# Nanobody substitutions against a metal-sulfur cluster assembly factor

Target, metal-sulfur cluster assembly factor: MGEEAKGEEAIRKAIMEALSSVKDPEFGVDIVNLGLIYGVDIDIATKKANIRITMTTPTCPFAGQILMDVQEKLEKIEELDEIHVELVWDPPWSADMMSEEAKTMLGAL

Starting nanobody, numbered sequentially along the chain: QVQLQESGGGLVQAGGSLRLSCAASGSISDYDVWTWYRQAPGKQREWVATMVAGDFADYASSVEGRFTLSRDNAKNTVYLQMNSLKPEDTAVYYCNLWTSRRGYWGQGTQVTVSS

The predicted pose of the binder on its target:
Amino acid sequence: MGEEAKGEEAIRKAIMEALSSVKDPEFGVDIVNLGLIYGVDIDIATKKANIRITMTTPTCPFAGQILMDVQEKLEKIEELDEIHVELVWDPPWSADMMSEEAKTMLGAL
Amino acid sequence: QVQLQESGGGLVQAGGSLRLSCAASGSISDYDVWTWYRQAPGKQREWVATMVAGDFADYASSVEGRFTLSRDNAKNTVYLQMNSLKPEDTAVYYCNLWTSRRGYWGQGTQVTVSS
């Protein structure tokens, strides 16, 4: 109960740290600050995680590189046995989904 | 569920050409992302090429100008045309498809380029 919630929190932190290391080459901003992560679902009992991720557009030329980098980095998390990356398009991404830090880095949008 | 089947690998002399195919069974969206990557023995997996919606394709700098992606939507198949092959292109080539349910991986096809 409390140990399981602390275990999930630690795994979620590891996931978010790994995702924060993945940059979108077009923007030069990590995909977390860019607002591309729509959700992270962790099942501690089965050691599985589902990551819902989008791209800034369906024609993003860097999608394959970003998705592969995500999968490879998350596979290194020893506490998880199975990682599923779901490429989702609803809702469509918009610049409003960026963090305030990312909006500042990219200037006035 | 989607299953991917790569084909077209083989042994070829440097300077030669091969065309790899990746055929998908099951339901495919125009928004799904097709990716080729490769792995040589003892090396990290290397991204090769990606095709996205609208038939836009992008390539690793190591293969740009030599490799070309194309798609046949009627057959749910993407092709990787590999020209001017070099010994450094020797690897197992894997097809991968990213969808709203999960990523799917093929079994790989061996490409060997002799000098």

All structures and effects on binding described here come from computation, not experiment.

## Hydrophobic contacts of the CDRs

The V33T/G103Y mutant scores far below the starting design. Binder Val33 lies against target Ala63 and Leu87, while binder Gly103 only grazes target Val85. The mutant cannot be placed reliably, so either a hydroxyl in the nonpolar patch or the added ring could be responsible.

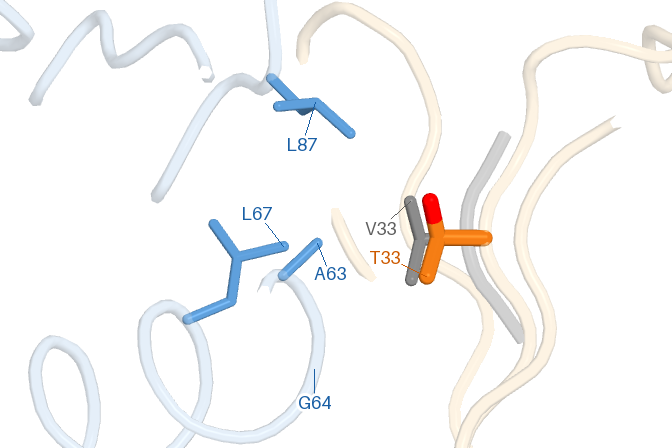
V33T overlaid on the earlier pose near target Ala63 and Leu87, with the old side chain gray, the new one orange and target residues blue. These views use one predicted model apiece and draw its polar contacts as dashes; the text counts only contacts that most of the models share.

Y31L with D58L is predicted to be severely damaging. Binder Tyr31 originally contacts target Pro58 and Trp89, and binder Asp58 meets target Pro61. Both replacements remove polar groups, but the model settles on no dependable pose to show which matters.

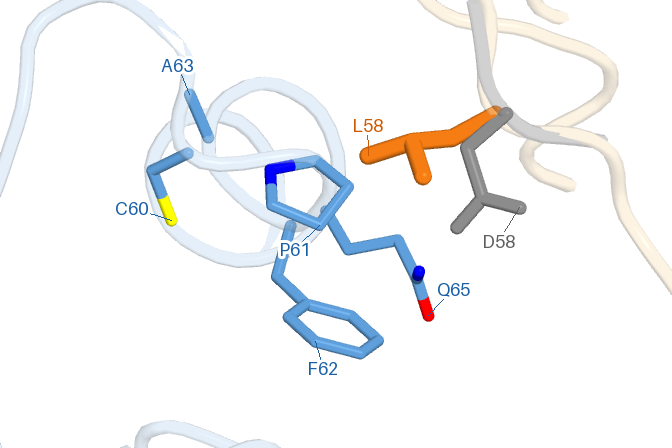
D58L overlaid on the earlier pose beside target Pro61, Phe62 and Gln65.

Combining D58I and W98E also scores far lower. Binder Trp98 spans target Leu67, Met68, Gln71 and Val85, a largely nonpolar surface that probably suits a carboxylate poorly. With the pose uncertain, isoleucine at binder position 58 may share the blame.

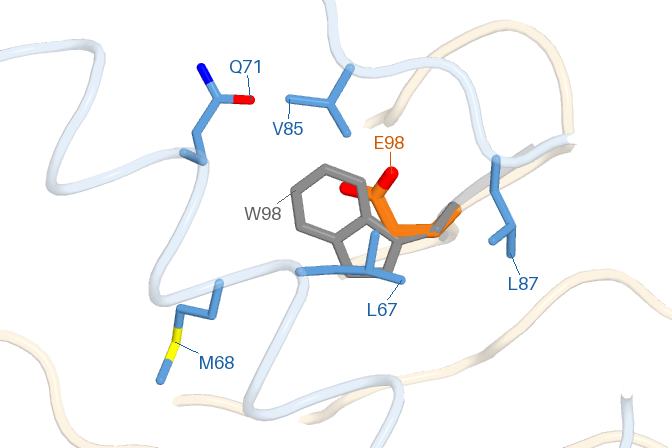
W98E overlaid on the earlier pose among target Leu67, Met68, Gln71 and Val85.

W98M with R101K is predicted to be very harmful, and again the binding mode is unresolved. Lysine keeps the charge of binder Arg101, which only brushes target Glu86. The likelier cause is that methionine, though hydrophobic, lacks the broad face of binder Trp98.

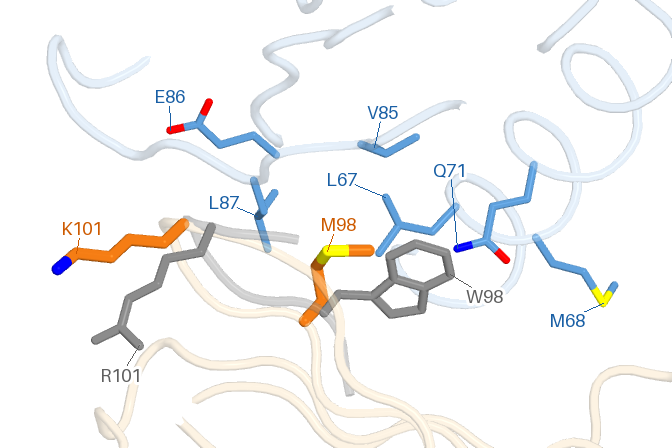
W98M and R101K near target Leu67, Met68, Val85 and Glu86.

## Around target Pro58, Thr59 and Gly64

The V52K/F56T mutant falls far below the starting design. Binder Val52 and Phe56 both rest on target Thr59, and no trustworthy pose survives their replacement. A long, charged lysine may be hard to accommodate so close to the target loop.

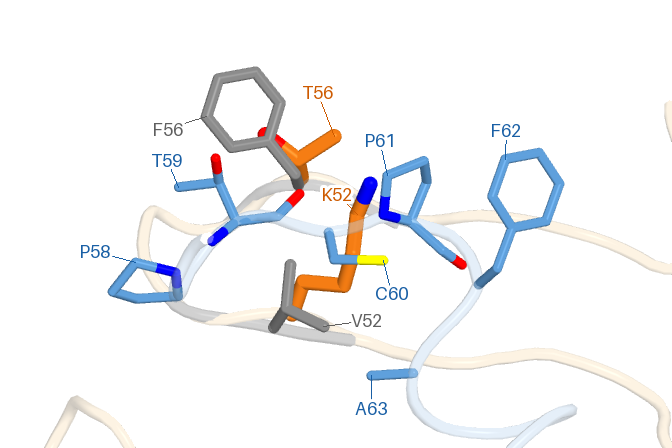
V52K and F56T overlaid on the earlier pose beside the target loop from Pro58 to Phe62.

Y31G and F56Y together are predicted to be strongly damaging. Binder Tyr56 keeps the contact with target Thr59. Binder Gly31 makes a backbone hydrogen bond to target Trp89 but gives up the side-chain packing against it and target Pro58, which plausibly outweighs the new bond.

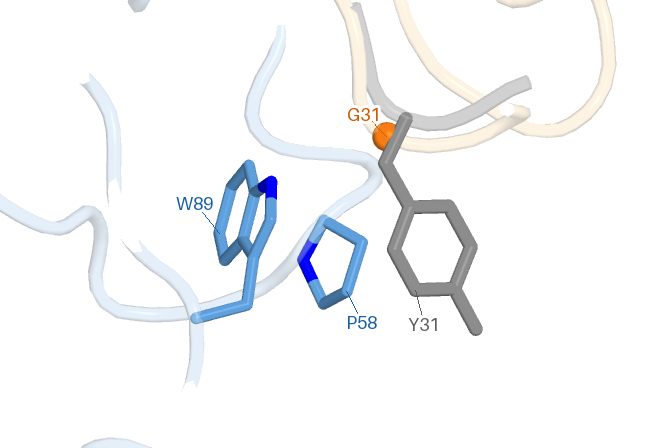
Y31G beside target Pro58 and Trp89.

T35A with G103L is predicted to be tolerated, scoring level with the starting design, which remains the current lead. Binder Leu103 reaches target Gln71, while Ala35 loses the faint contact with target Gly64. Binder Arg45 and Thr50 also slip off target Met68 and Gly64, respectively, so gains and losses may cancel.

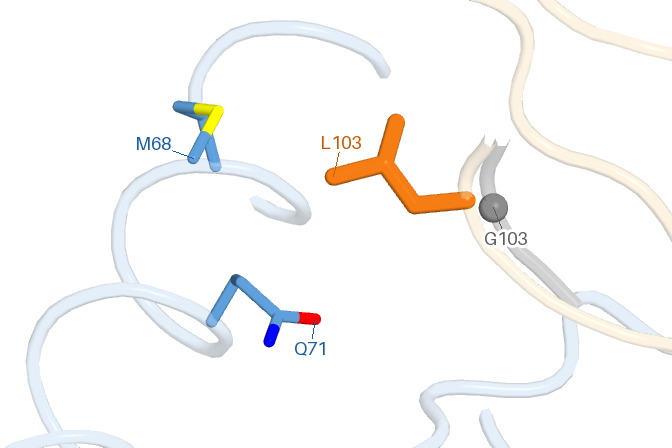
G103L near target Met68 and Gln71.

The V52A/F56V mutant scores above the current lead and replaces it. Both smaller binder side chains still contact target Thr59, so the contacts alone do not explain the gain. Less bulk may let CDR2 sit more comfortably against the loop, although neither substitution can be credited separately.

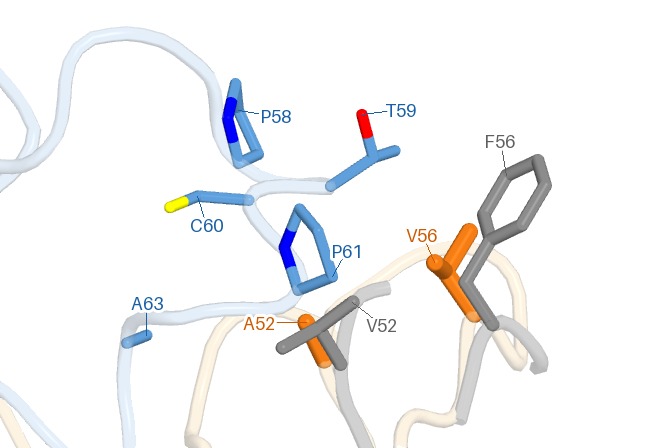
V52A and F56V near target Pro58, Thr59 and Pro61.

## The target's loop and strand edge

Adding T50N and T99L is predicted to be highly harmful, leaving the pose undetermined. Binder Thr50 lies on target Gly64, and binder Thr99 forms a backbone hydrogen bond with target Leu87. Leucine could in principle keep that bond, but it lacks threonine's beta-branching, which favors an extended backbone.

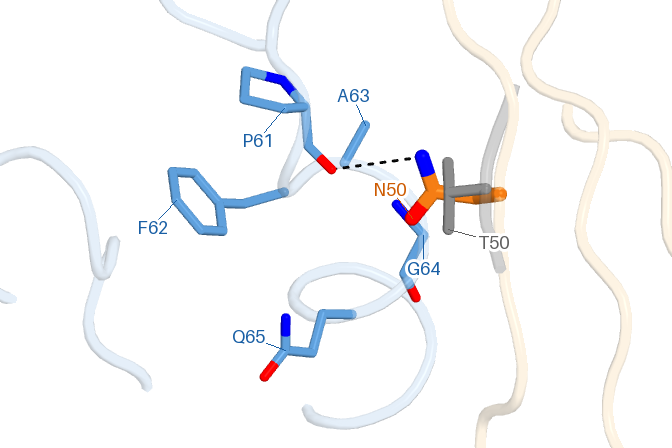
T50N near target Ala63, Gly64 and Gln65.

Y31L paired with D58N is predicted to be advantageous, and this mutant becomes the current lead. Binder Leu31 retains the contacts with target Pro58 and Trp89. Binder Asn58 stays against target Pro61 and adds a hydrogen bond to its backbone, which an amide can donate and a charged aspartate cannot. The earlier Y31L/D58L result thus probably reflects leucine at position 58, although the CDR2 background differs.

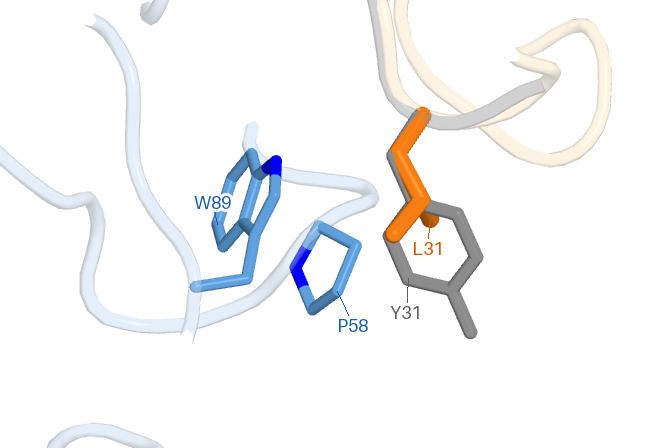
Y31L beside target Pro58 and Trp89.

A52M with G103V scores far below the current lead. Binder Met52 extends over target Pro58, Thr59, Cys60 and Ala63, and binder Trp98 gains target Leu87. However, binder Ala53 loses its packing and backbone hydrogen bond with target Pro58, and binder Val33 leaves target Ala63. Binder Val103 also lacks the backbone hydrogen bond that Gly103 makes with target Val85 in the current lead. The extra packing seems a poor exchange for these bonds.

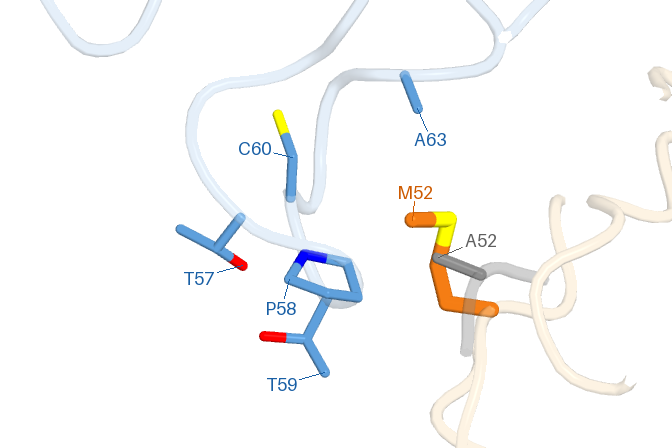
A52M near target Pro58, Thr59, Cys60 and Ala63.

The T99I/R101Y mutant is predicted to be severely damaging, and its placement is unreliable. Isoleucine keeps the branching of binder Thr99, whose backbone pairs with target Leu87, so branching alone may not suffice and the hydroxyl may matter. Alternatively, removing the positive charge of binder Arg101 near target Glu86 could be costly.

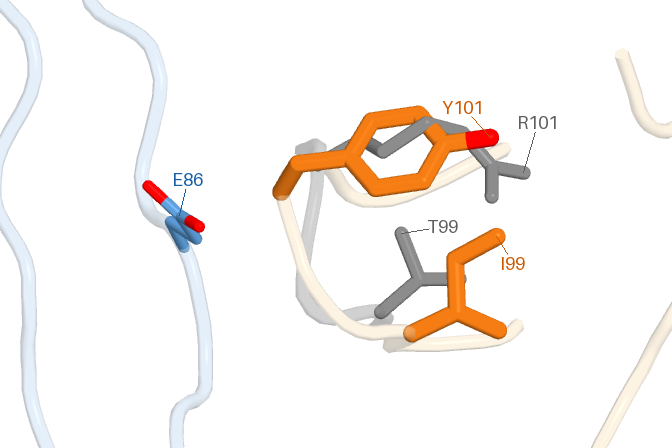
T99I and R101Y near target Glu86.

## The helix face and its flanks

T35S with A52G scores far lower than the current lead. Binder Ser35 keeps a marginal contact with target Gly64, but Gly52 leaves target Thr59 and only skims target Pro58. Also lost are the salt bridge from binder Arg45 to target Glu75 and the hydrogen bonds from binder Asn58 and Ser100 to target Pro61 and Leu87. Position 52 may need at least a methyl group to seat CDR2.

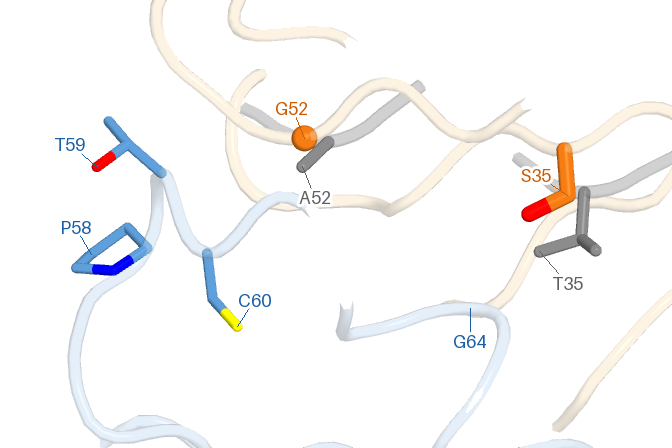
A52G and T35S near target Pro58, Thr59 and Gly64.

W98L together with R102K is predicted to be very harmful, and yields no credible pose. Leucine offers less surface than binder Trp98, and lysine may not reproduce the packing and hydrogen bond of binder Arg102 with target His84. Like the other Trp98 mutants, this one suggests a need for the large ring without isolating it.

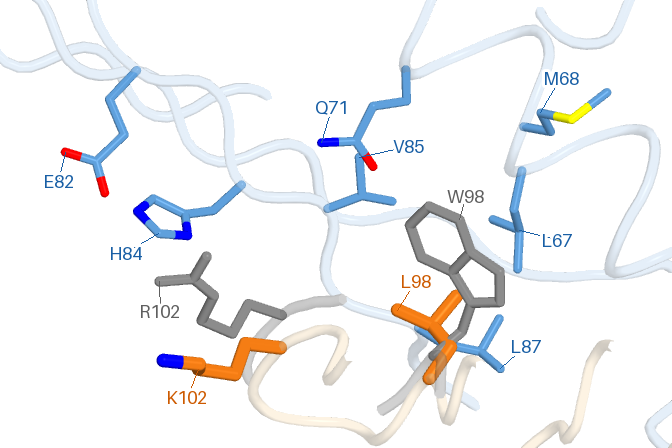
W98L and R102K near target Leu67, Met68, Gln71 and His84.

The L31R/T50L mutant lands far below the current lead, with its orientation uncertain. Arginine brings charge to the binder site facing target Pro58 and Trp89, while leucine enlarges the binder residue lying on target Gly64. Either could disturb the fit.

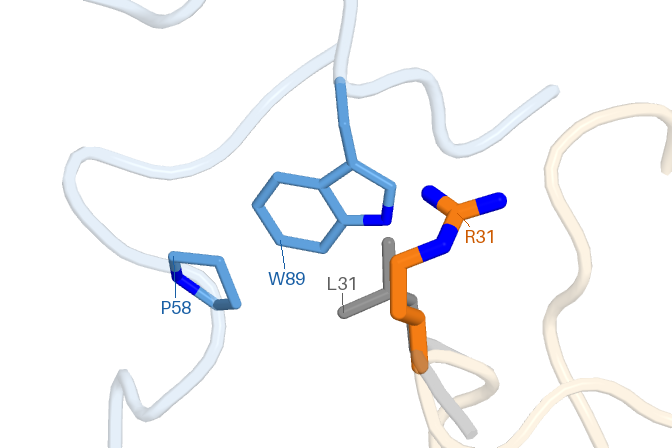
L31R overlaid on the earlier pose beside target Pro58 and Trp89.

T35E with V56T is predicted to be harmless but brings no clear gain, and is not carried forward. Binder Glu35 now lies against target Gly64, and binder Thr56 contacts target Pro61 as well as Thr59. Perhaps offsetting this, binder Thr50 leaves target Gly64, and the bonds from binder Arg45 to target Glu75 and binder Asn58 to target Pro61 disappear. Tolerance of threonine here points to V52K as the likelier problem in V52K/F56T.

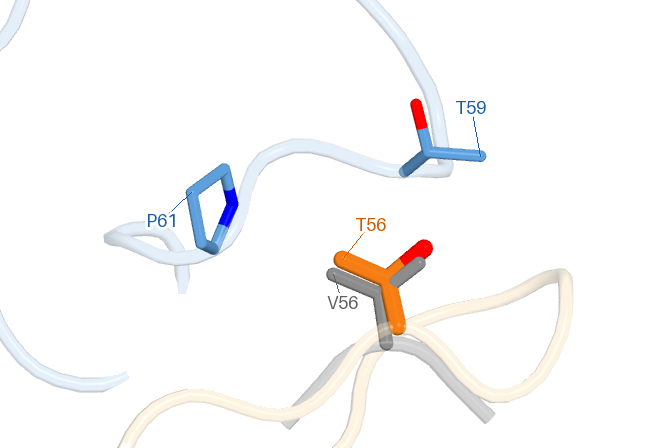
V56T beside target Thr59 and Pro61.

## What the target wants from a binder

The best design carries Y31L, V52A, F56V and D58N. It scores above the starting design, and its interface is modelled with confidence.

Final nanobody: QVQLQESGGGLVQAGGSLRLSCAASGSISDLDVWTWYRQAPGKQREWVATMAAGDVANYASSVEGRFTLSRDNAKNTVYLQMNSLKPEDTAVYYCNLWTSRRGYWGQGTQVTVSS

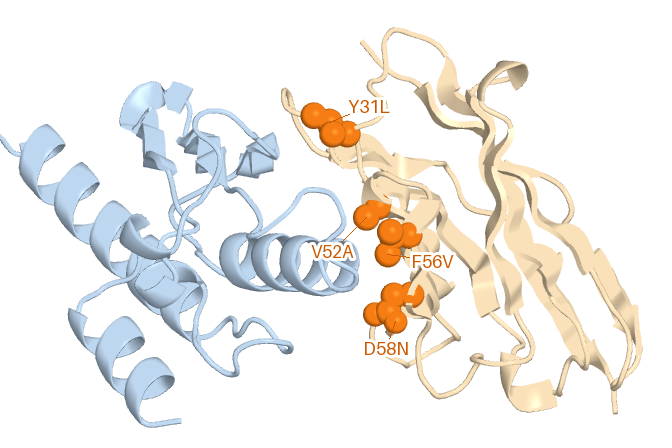
The final complex, with the target pale blue, the binder pale orange and side chains that differ from the start shown as orange spheres.

Because every mutant carries two substitutions, preferences at single positions are inferences. At the target's Pro58–Pro61 loop, the predictions favor compact binder side chains: alanine at 52, valine at 56 (threonine is tolerated) and asparagine at 58 to bond with the target backbone. Binder position 31 suits leucine or tyrosine against target Pro58 and Trp89.

On the target helix, the predictions favor keeping binder Trp98 across Leu67, Met68 and Gln71, binder Val33 against Ala63, and binder Thr50 over Gly64. The framework adds binder Tyr37, Trp47 and Trp105, plus Arg45 with its salt bridges to target Glu72 and Glu75, none of which is tested by substitution.

Along the target strand, the favored design pairs the backbone of binder Thr99 and Ser100 with target Leu87, and that of binder Gly103 with target Val85, while binder Arg102 engages target His84. Binder position 35 appears comparatively permissive, accepting alanine or glutamate.

The predictions argue against replacing binder Trp98 or Thr99, enlarging Thr50, or placing glycine or a long side chain at 52. They also disfavor leucine or isoleucine at 58, glycine or arginine at 31, and added packing that comes at the expense of backbone hydrogen bonds.